Researcher: The target is an SIS domain-containing protein from an unclassified Ensifer, possibly just one domain of it.

Target sequence: MREARHDLDLETLRRVVELLARARRIDVYGYGGSGFLAGETQHRLASLGVASVAYSDPTLQMVSAPRLTAEDVFFVLSFSGRTSYLISNMEIAKKAGARIVSISPGGSVVASLADENINLNAYRASTHPLIVPTGRAPMYVMLDVLFALLARKCEEGA

Starting minibinder: MSREDFERKMSDLVQQIFDQFGDDDDSEEIAVELALDLLEIVNRARNPDELERALDALERKVERRA

Computed backbone of the complex, before any changes:
Amino acid sequence: MREARHDLDLETLRRVVELLARARRIDVYGYGGSGFLAGETQHRLASLGVASVAYSDPTLQMVSAPRLTAEDVFFVLSFSGRTSYLISNMEIAKKAGARIVSISPGGSVVASLADENINLNAYRASTHPLIVPTGRAPMYVMLDVLFALLARKCEEGA
Amino acid sequence: MSREDFERKMSDLVQQIFDQFGDDDDSEEIAVELALDLLEIVNRARNPDELERALDALERKVERRA
């Protein structure tokens, strides 16, 4: 029947929302062309009153990752789920005790390192850049859903 | 229609879904199911016209369920 709904469920979204809402600090990181997306995500977190930083420089992330704690979240946006530089930083953050949240293809290396992964990969391979105006559309929709839930959570805690 | 216009329409639709159904735990499941419908549309669309028509149909579905 329809299998796409098994890739994302409400319980996973609720757990992610709890992690993001309770975090002392959220580092946001995207690879390649998703640097803009990481910055946009940080802006949205800041507008909800959540302490957040987006790194545009991988070197700065390498310096920050070992200083993270269990009160912090390392938030990863990855279309491929296979970026070696990103994976190295996730391993450092995980060893430091940080909670790792990702939006990435299910079954990917990035997803396997995350404490919670929001799965992107149902039909994302069929989204063709020359046919659909933006190749980022599935990630953008997922972020919108996540922030709608997070905004409600932050209002409840206010 | 520009990329920015499609992104705004998708964002507005997510907002509409959660405005209608996201106020309590019981209705939140409906909101997530409708948002998953949106994700399937975005993942399956082959061209801008198909995407626009499917988004319009989902918007009407959301209004009917409210």
């Amino acid at each position: 029947m329809r299998e796409a709904r098994h890739d994302l469920d409400l319980e996973t979204l609720r757990r992610v929302v709890e992690l993001l809402a309770r975090a002392r600090r959220i580092d946001v990181y995207g690879y390649g062309g998703s640097g803009f997306l990481a910055g946009e995500t940080q802006h949205r977190l800041a507008s909800l009153g959540v302490a957040s930083v987006a790194y545009s420089d991988p070197t700065l992330q390498m310096v920050s990752a070992p200083r993270l704690t269990a009160e912090d979240v390392f938030f990863v946006l990855s279309f491929s789920g296979r970026t070696s530089y990103l994976i190295s930083n996730m391993e450092i953050a995980k060893k430091a005790g940080a909670r790792i949240v990702s939006i990435s293809p299910g079954g990917s290396v990035v997803a396997s390192l995350a404490d919670e992964n929001i799965n992107l990969n149902a039909y994302r391979a069929s989204t063709h850049p020359l046919i659909v105006p933006t190749g980022r559309a599935p990630m953008y929709v997922m972020l919108d859903v996540l922030f709608a839930l997070l905004a409600r959570k932050c209002e409840e805690g206010a | 229609m520009s990329r920015e216009d499609f992104e705004r329409k998708m964002s507005d639709l997510v907002q509409q879904i959660f405005d209608q159904f996201g106020d309590d735990d019981d209705s939140e499941e409906i909101a997530v199911e409708l948002a998953l419908d949106l994700l399937e549309i975005v993942n399956r669309a082959r061209n801008p016209d198909e995407l626009e028509r499917a988004l319009d149909a989902l918007e009407r579905k959301v209004e009917r369920r409210a």

Modeller: Every structure and binding outcome here is a computed prediction, and none has been measured in an assay.

Researcher: Would M10Q, F18L, L36E and P48A together be predicted to give me a better binder than the starting design?

Modeller: No, a worse binder by prediction, so the start remains the reference. In it, binder Met10 rests against target Ala137 and Val141, Phe18 against target Val145, Ala148 and Leu149, and Leu36 against target Leu8. Binder Pro48 only grazes the target. The edited binder cannot be placed reliably, so its contacts are unknown. Making these greasy side chains smaller or more polar plausibly hurts, but no single edit can be blamed.

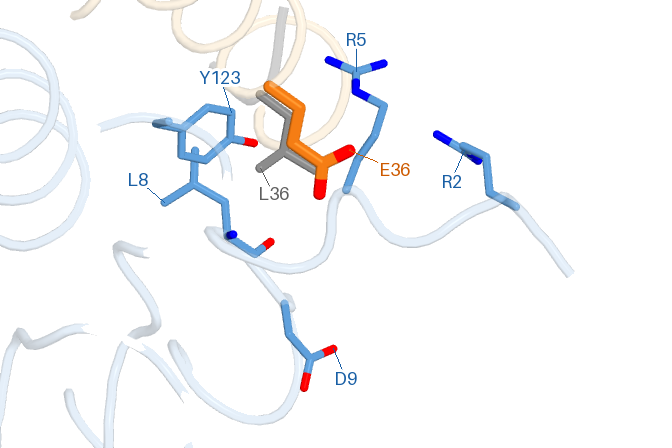
L36E near target Arg2, Arg5, Leu8, Asp9 and Tyr123, with the old side chain gray, the new one orange and target residues blue. In every panel, a dashed line is a polar contact in that particular model; the description keeps to bonds found in a majority of the models.

Researcher: With E33M and D37N, does the modelled binder still hold onto the target as well as before?

Modeller: No, it is predicted to hold on less well, and both edits are dropped. Neither Glu33 nor Asp37, in the binder's second helix, has a consistent target contact, and the variant's placement is uncertain. Both edits remove negative charge, which might matter, but the contacts don't explain the loss.

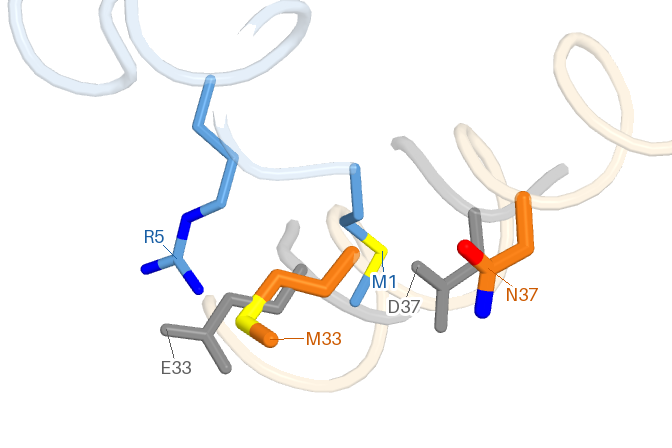
E33M and D37N, with target Met1 and Arg5.

Researcher: How does R44E, in that same helix, compare with the reference?

Modeller: It is predicted to bind more tightly and becomes the reference. Binder residue 44 makes no lasting target contact as either arginine or glutamate. The charge reversal could act at longer range or on the binder's own helix, but that is conjecture.

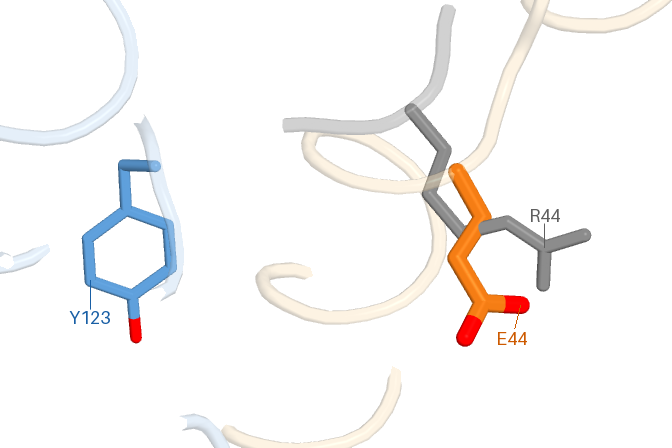
R44E, with target Tyr123.

Researcher: E28L with L36N: good idea or bad idea for binding?

Modeller: Good idea: predicted affinity rises greatly, and this design becomes the reference. Binder Glu28 gives up salt bridges to target Arg14 and Arg152, and Leu28 lies against target Leu10. Binder Asn36 keeps the old leucine's contact with target Leu8, reaches target His6, and hydrogen-bonds to the Leu8 backbone. Elsewhere, binder Phe18 and Asp19 gain a backbone hydrogen bond and a salt bridge, respectively, with target Arg152, while binder Asp25 loses a backbone hydrogen bond with target Arg14.

Leucine suits a hydrophobic neighbour, and an amide can satisfy a loop's exposed backbone as leucine cannot. Either edit, or both, could account for the gain.

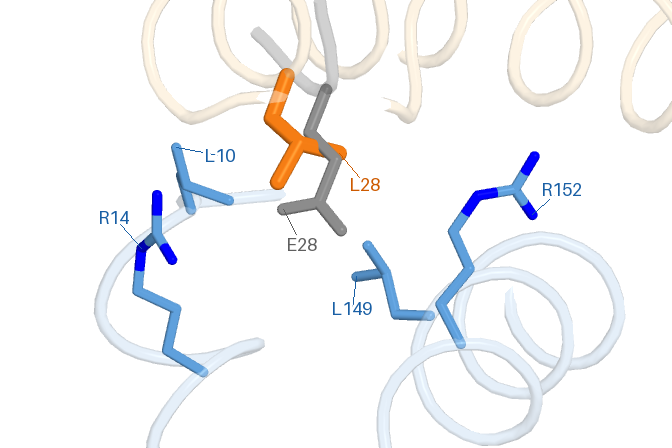
E28L, with target Leu10, Arg14, Leu149 and Arg152.

Researcher: What is your best estimate for S11V, D19F, E29D and L38F: do they strengthen, weaken or preserve binding?

Modeller: They weaken it greatly, by this estimate, and are discarded. In the reference, binder Ser11 hydrogen-bonds to target Asp144, Asp19 pairs with target Arg152, Glu29 touches target Leu10, and Leu38 meets target Val141. The variant has no trustworthy bound arrangement. Valine and phenylalanine cannot supply those polar side-chain bonds, aspartate has less reach, and a ring at 38 may crowd Val141. Any of these could contribute.

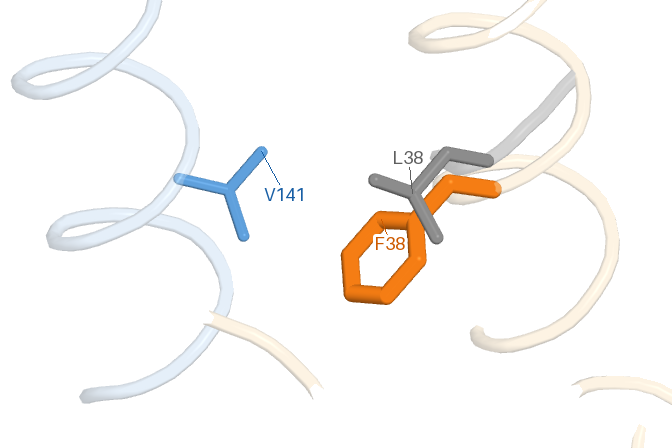
L38F, with target Val141.

Researcher: Where does N47H stand relative to the reference?

Modeller: Level with it in predicted binding, so the reference stays. Asn47 sits in a binder loop without a steady target partner, and histidine only brushes target Ile131. Binder Asn36 loses its contact with target His6 at no evident cost. Position 47 looks peripheral.

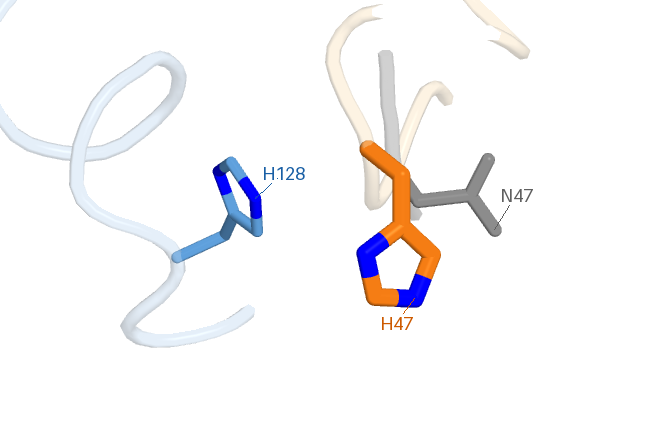
N47H, with target His128.

Researcher: Would ordering M10Y be expected to get me a better binder?

Modeller: No, the prediction is an equivalent binder, and Met10 stays. In the binder's first helix, methionine contacts target Ala137, whereas tyrosine contacts target Val141. Trading one small hydrophobic partner for another seems to be an even exchange.

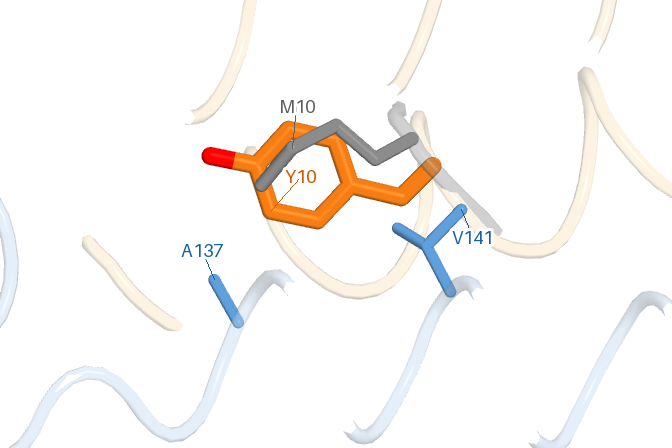
M10Y, with target Ala137 and Val141.

Researcher: Does a design with E7V, F18W, V42L and N47E still grip the target as well?

Modeller: No, its predicted grip is weaker, so the reference is unchanged. Binder positions 7 and 47 have no steady contacts before or after. Binder Trp18 covers target Val145, Ala148 and Leu149 as phenylalanine does, but loses the backbone hydrogen bond with target Arg152. Binder Leu42 keeps valine's contacts with target Ala137 and Pro138 and adds a backbone hydrogen bond with target Tyr123.

Elsewhere, binder Phe6 gains target Ala137, and binder Asp25 replaces Asp19 in pairing with target Arg152. Binder Ser11 loses target Asp144, and binder Val14 loses target Val145. The larger ring may displace the first helix, though its effect isn't isolated.

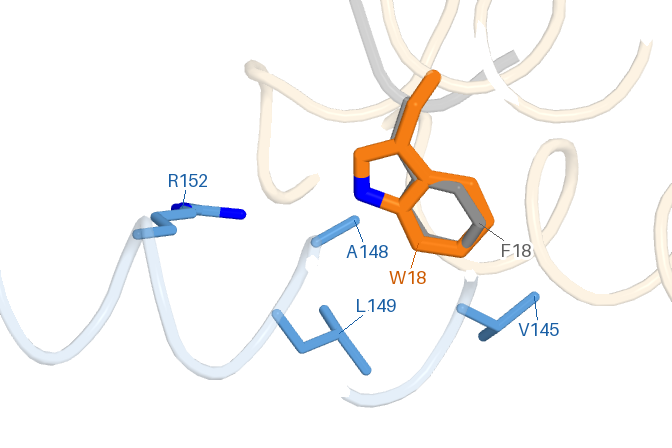
F18W, with target Val145, Ala148, Leu149 and Arg152.

Researcher: Describe how L38I binds compared with the reference.

Modeller: It is predicted to bind about as the reference does and isn't adopted. Leucine and isoleucine both sit against target Val141, although binder Val42 loses touch with target Ala137. An aliphatic side chain of this size seems to serve with either branching.

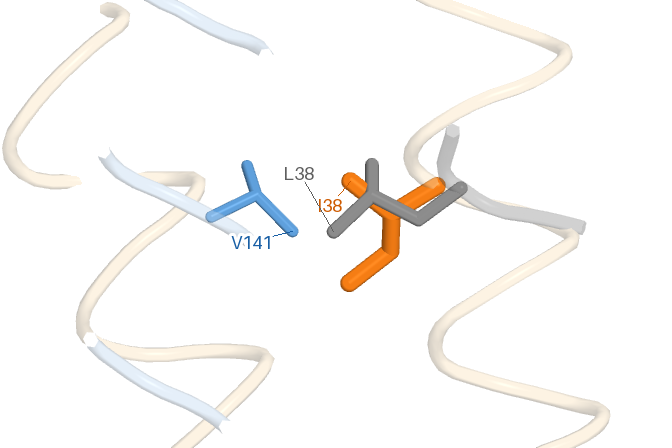
L38I, with target Val141.

Researcher: Are R3H and E44S a good or bad idea?

Modeller: Neither, really. Predicted binding holds steady, and the reference stays. Binder Arg3 just skims target Thr134, whereas His3 lies along target Ile131, Val132 and Pro133 and hydrogen-bonds to the backbone of Ile131 and Val132. Binder Ser44 loses glutamate's faint contact with target Arg5. The edits may offset each other, or both may matter little. If so, the earlier gain at 44 may owe more to removing arginine than to adding glutamate.

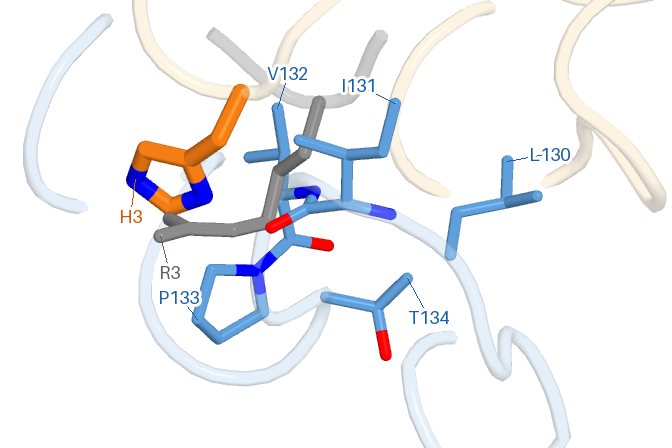
R3H, with target Leu130, Ile131, Val132, Pro133 and Thr134.

Researcher: Would you estimate that R3F strengthens, weakens or preserves binding?

Modeller: It preserves it, by this estimate, and Arg3 remains. Phenylalanine replaces the glancing contact with target Thr134 by settling against target Pro133, while binder Ser11 loses its hydrogen bond to target Asp144. Rings often pair well with proline, but extra contact at this end of the binder brings no net gain.

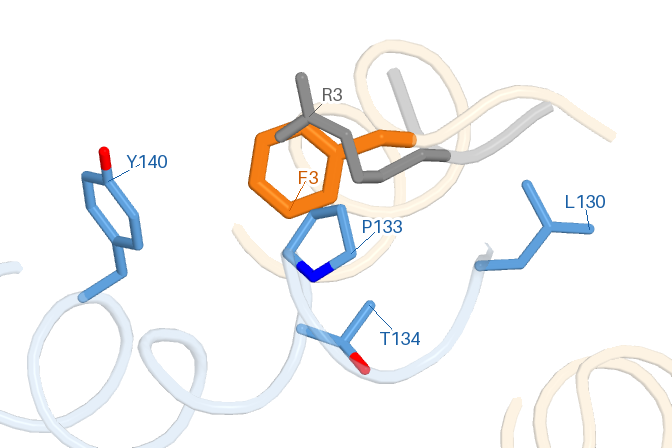
R3F, with target Leu130, Pro133, Thr134 and Tyr140.

Researcher: Where do F18L, D19E, E29V and N47Q put the design?

Modeller: Behind the reference in predicted binding, so none is kept. Binder Leu18 retains target Ala148 and the backbone hydrogen bond with target Arg152, but no longer reaches target Val145 or Leu149. Binder Glu19 lacks aspartate's salt bridge to Arg152, and Val29 has only a faint version of glutamate's contact with target Leu10. Binder Gln47 grazes target Ile131, and binder Val42 loses target Ala137. Thinner hydrophobic coverage is a plausible cause. Both designs containing F18L fall back, though always with other edits present.

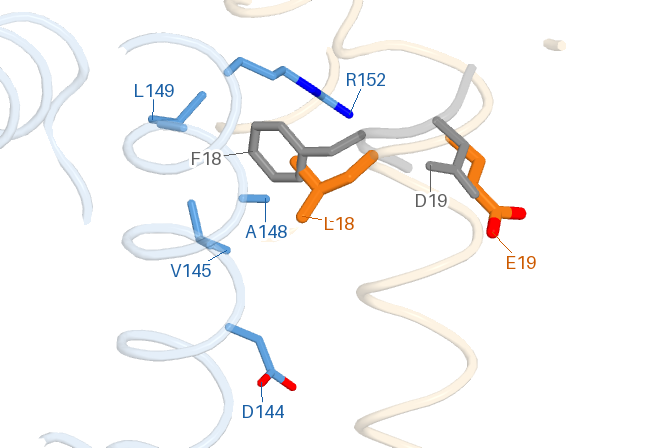
F18L and D19E, with target Asp144, Val145, Ala148, Leu149 and Arg152.

Researcher: Would N36I with N43R be predicted to make a better binder?

Modeller: No, a far worse one by prediction, and the reference stands. Binder Ile36 touches target Ala4, Arg5 and Leu8, but loses target His6 and the hydrogen bond to the Leu8 backbone. Binder Asn43 lightly touches target Asn121, Arg124, Ala125 and Pro138, whereas Arg43 lies against target Glu3 and Tyr123. Binder Val32 also loses target Leu8. The result fits a valuable hydrogen bond at 36, but the bulky, charged arginine could equally be responsible.

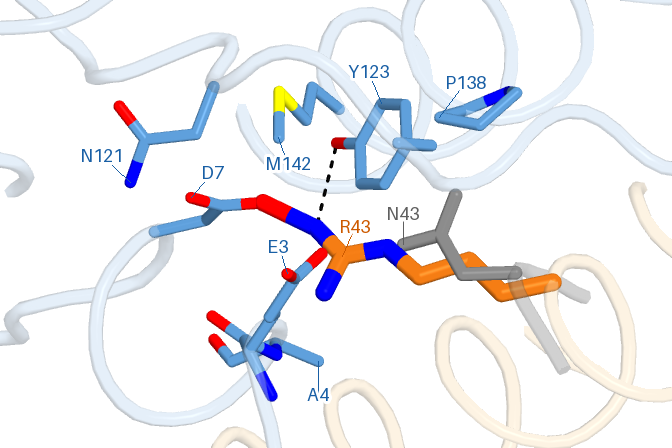
N43R, with target Glu3, Ala4, Asp7, Asn121, Tyr123, Pro138 and Met142.

Researcher: With E7L, S11R, E29Q and V42I, does the binder hold on as well as before?

Modeller: Yes, and even better according to the prediction, so this becomes the reference. Binder Glu7 has no steady partner, but Leu7 nestles against target Ala137 and Tyr140. Binder Arg11 replaces serine's hydrogen bond to target Asp144 with salt bridges to target Glu40 and Asp144, and lies along Tyr140, although it comes near the like-charged target Arg44. Binder Gln29 keeps target Leu10, and Ile42 keeps target Pro138 but not Ala137. At target Arg152, a backbone hydrogen bond from binder Asp23 replaces the bonds from Phe18 and Asp19.

Leucine covering a nonpolar patch and arginine reaching an acidic one are the likeliest contributors, though neither appears alone.

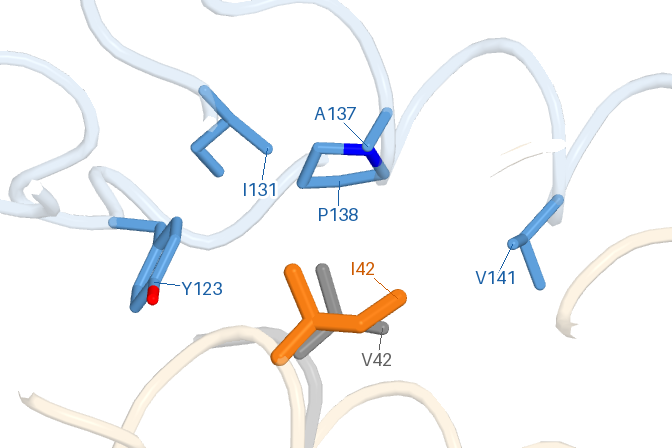
V42I, with target Tyr123, Ile131, Ala137, Pro138 and Val141.

Researcher: How does F6L compare with the reference?

Modeller: Its predicted binding is much the same, and Phe6 stays. Either side chain only brushes target Leu130, and binder Arg3 gains a contact with target Thr134. The ring at 6 appears to contribute little to this interface.

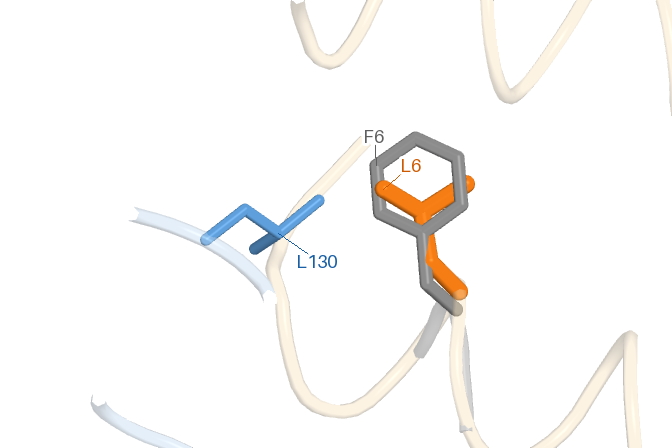
F6L, with target Leu130.

Researcher: A35V with P48I: good idea or bad?

Modeller: Bad idea: predicted binding drops, and neither is kept. Binder Ala35 lightly touches target Leu8 and Val145, and valine presses on both. In the third helix, binder Pro48 contacts target Leu130, while isoleucine moves to target Ile131. Binder Phe6, Met10 and Phe18 gain contacts with target Ala137, Val141 and Arg152, respectively. However, binder Leu7 loses target Ala137, Asp23 its bond with target Arg152, and Asn36 its packing against target Leu8. Valine may wedge the surfaces apart, or losing proline may alter the start of the third helix.

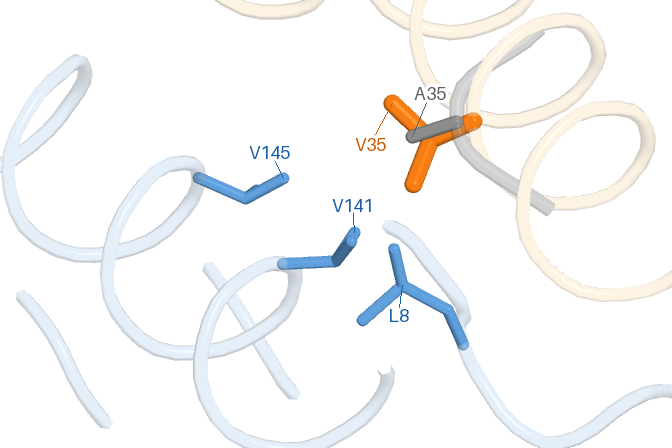
A35V, with target Leu8, Val141 and Val145.

Researcher: Which design comes out best overall?

Modeller: The one carrying E7L, S11R, E28L, E29Q, L36N, V42I and R44E. It is predicted to bind far better than the start, with a confidently modelled interface.

Its sequence is: MSREDFLRKMRDLVQQIFDQFGDDDDSLQIAVELANDLLEIINEARNPDELERALDALERKVERRA

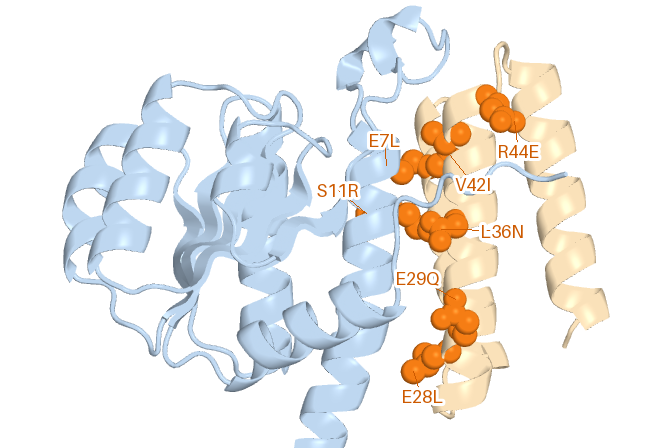
The whole final complex, with the target pale blue, the binder pale orange and side chains that differ from the start as orange spheres.

Researcher: What does this target want from a binder?

Modeller: The predictions favor hydrophobic coverage of the target helix running from Ala137 to Leu149. Binder Leu7, Val14, Phe18, Leu38, Leu39 and Ile42 provide it, while binder Leu28 and Val32 cover target Leu10. Around that core, they favor arginine at binder position 11 for target Glu40 and Asp144, and asparagine at 36 for the target backbone at Asp7 and Leu8. Most of these preferences are inferred from contacts and grouped edits.

Binder positions 3, 6, 10, 38 and 47 accept some substitutions without predicted gain, so extra contact alone is no guarantee. The predictions argue against arginine at binder position 44. More tentatively, they argue against resizing Phe18, replacing Asn36, adding bulk at 35 or 43, replacing Pro48, or removing the acidic pair at 33 and 37.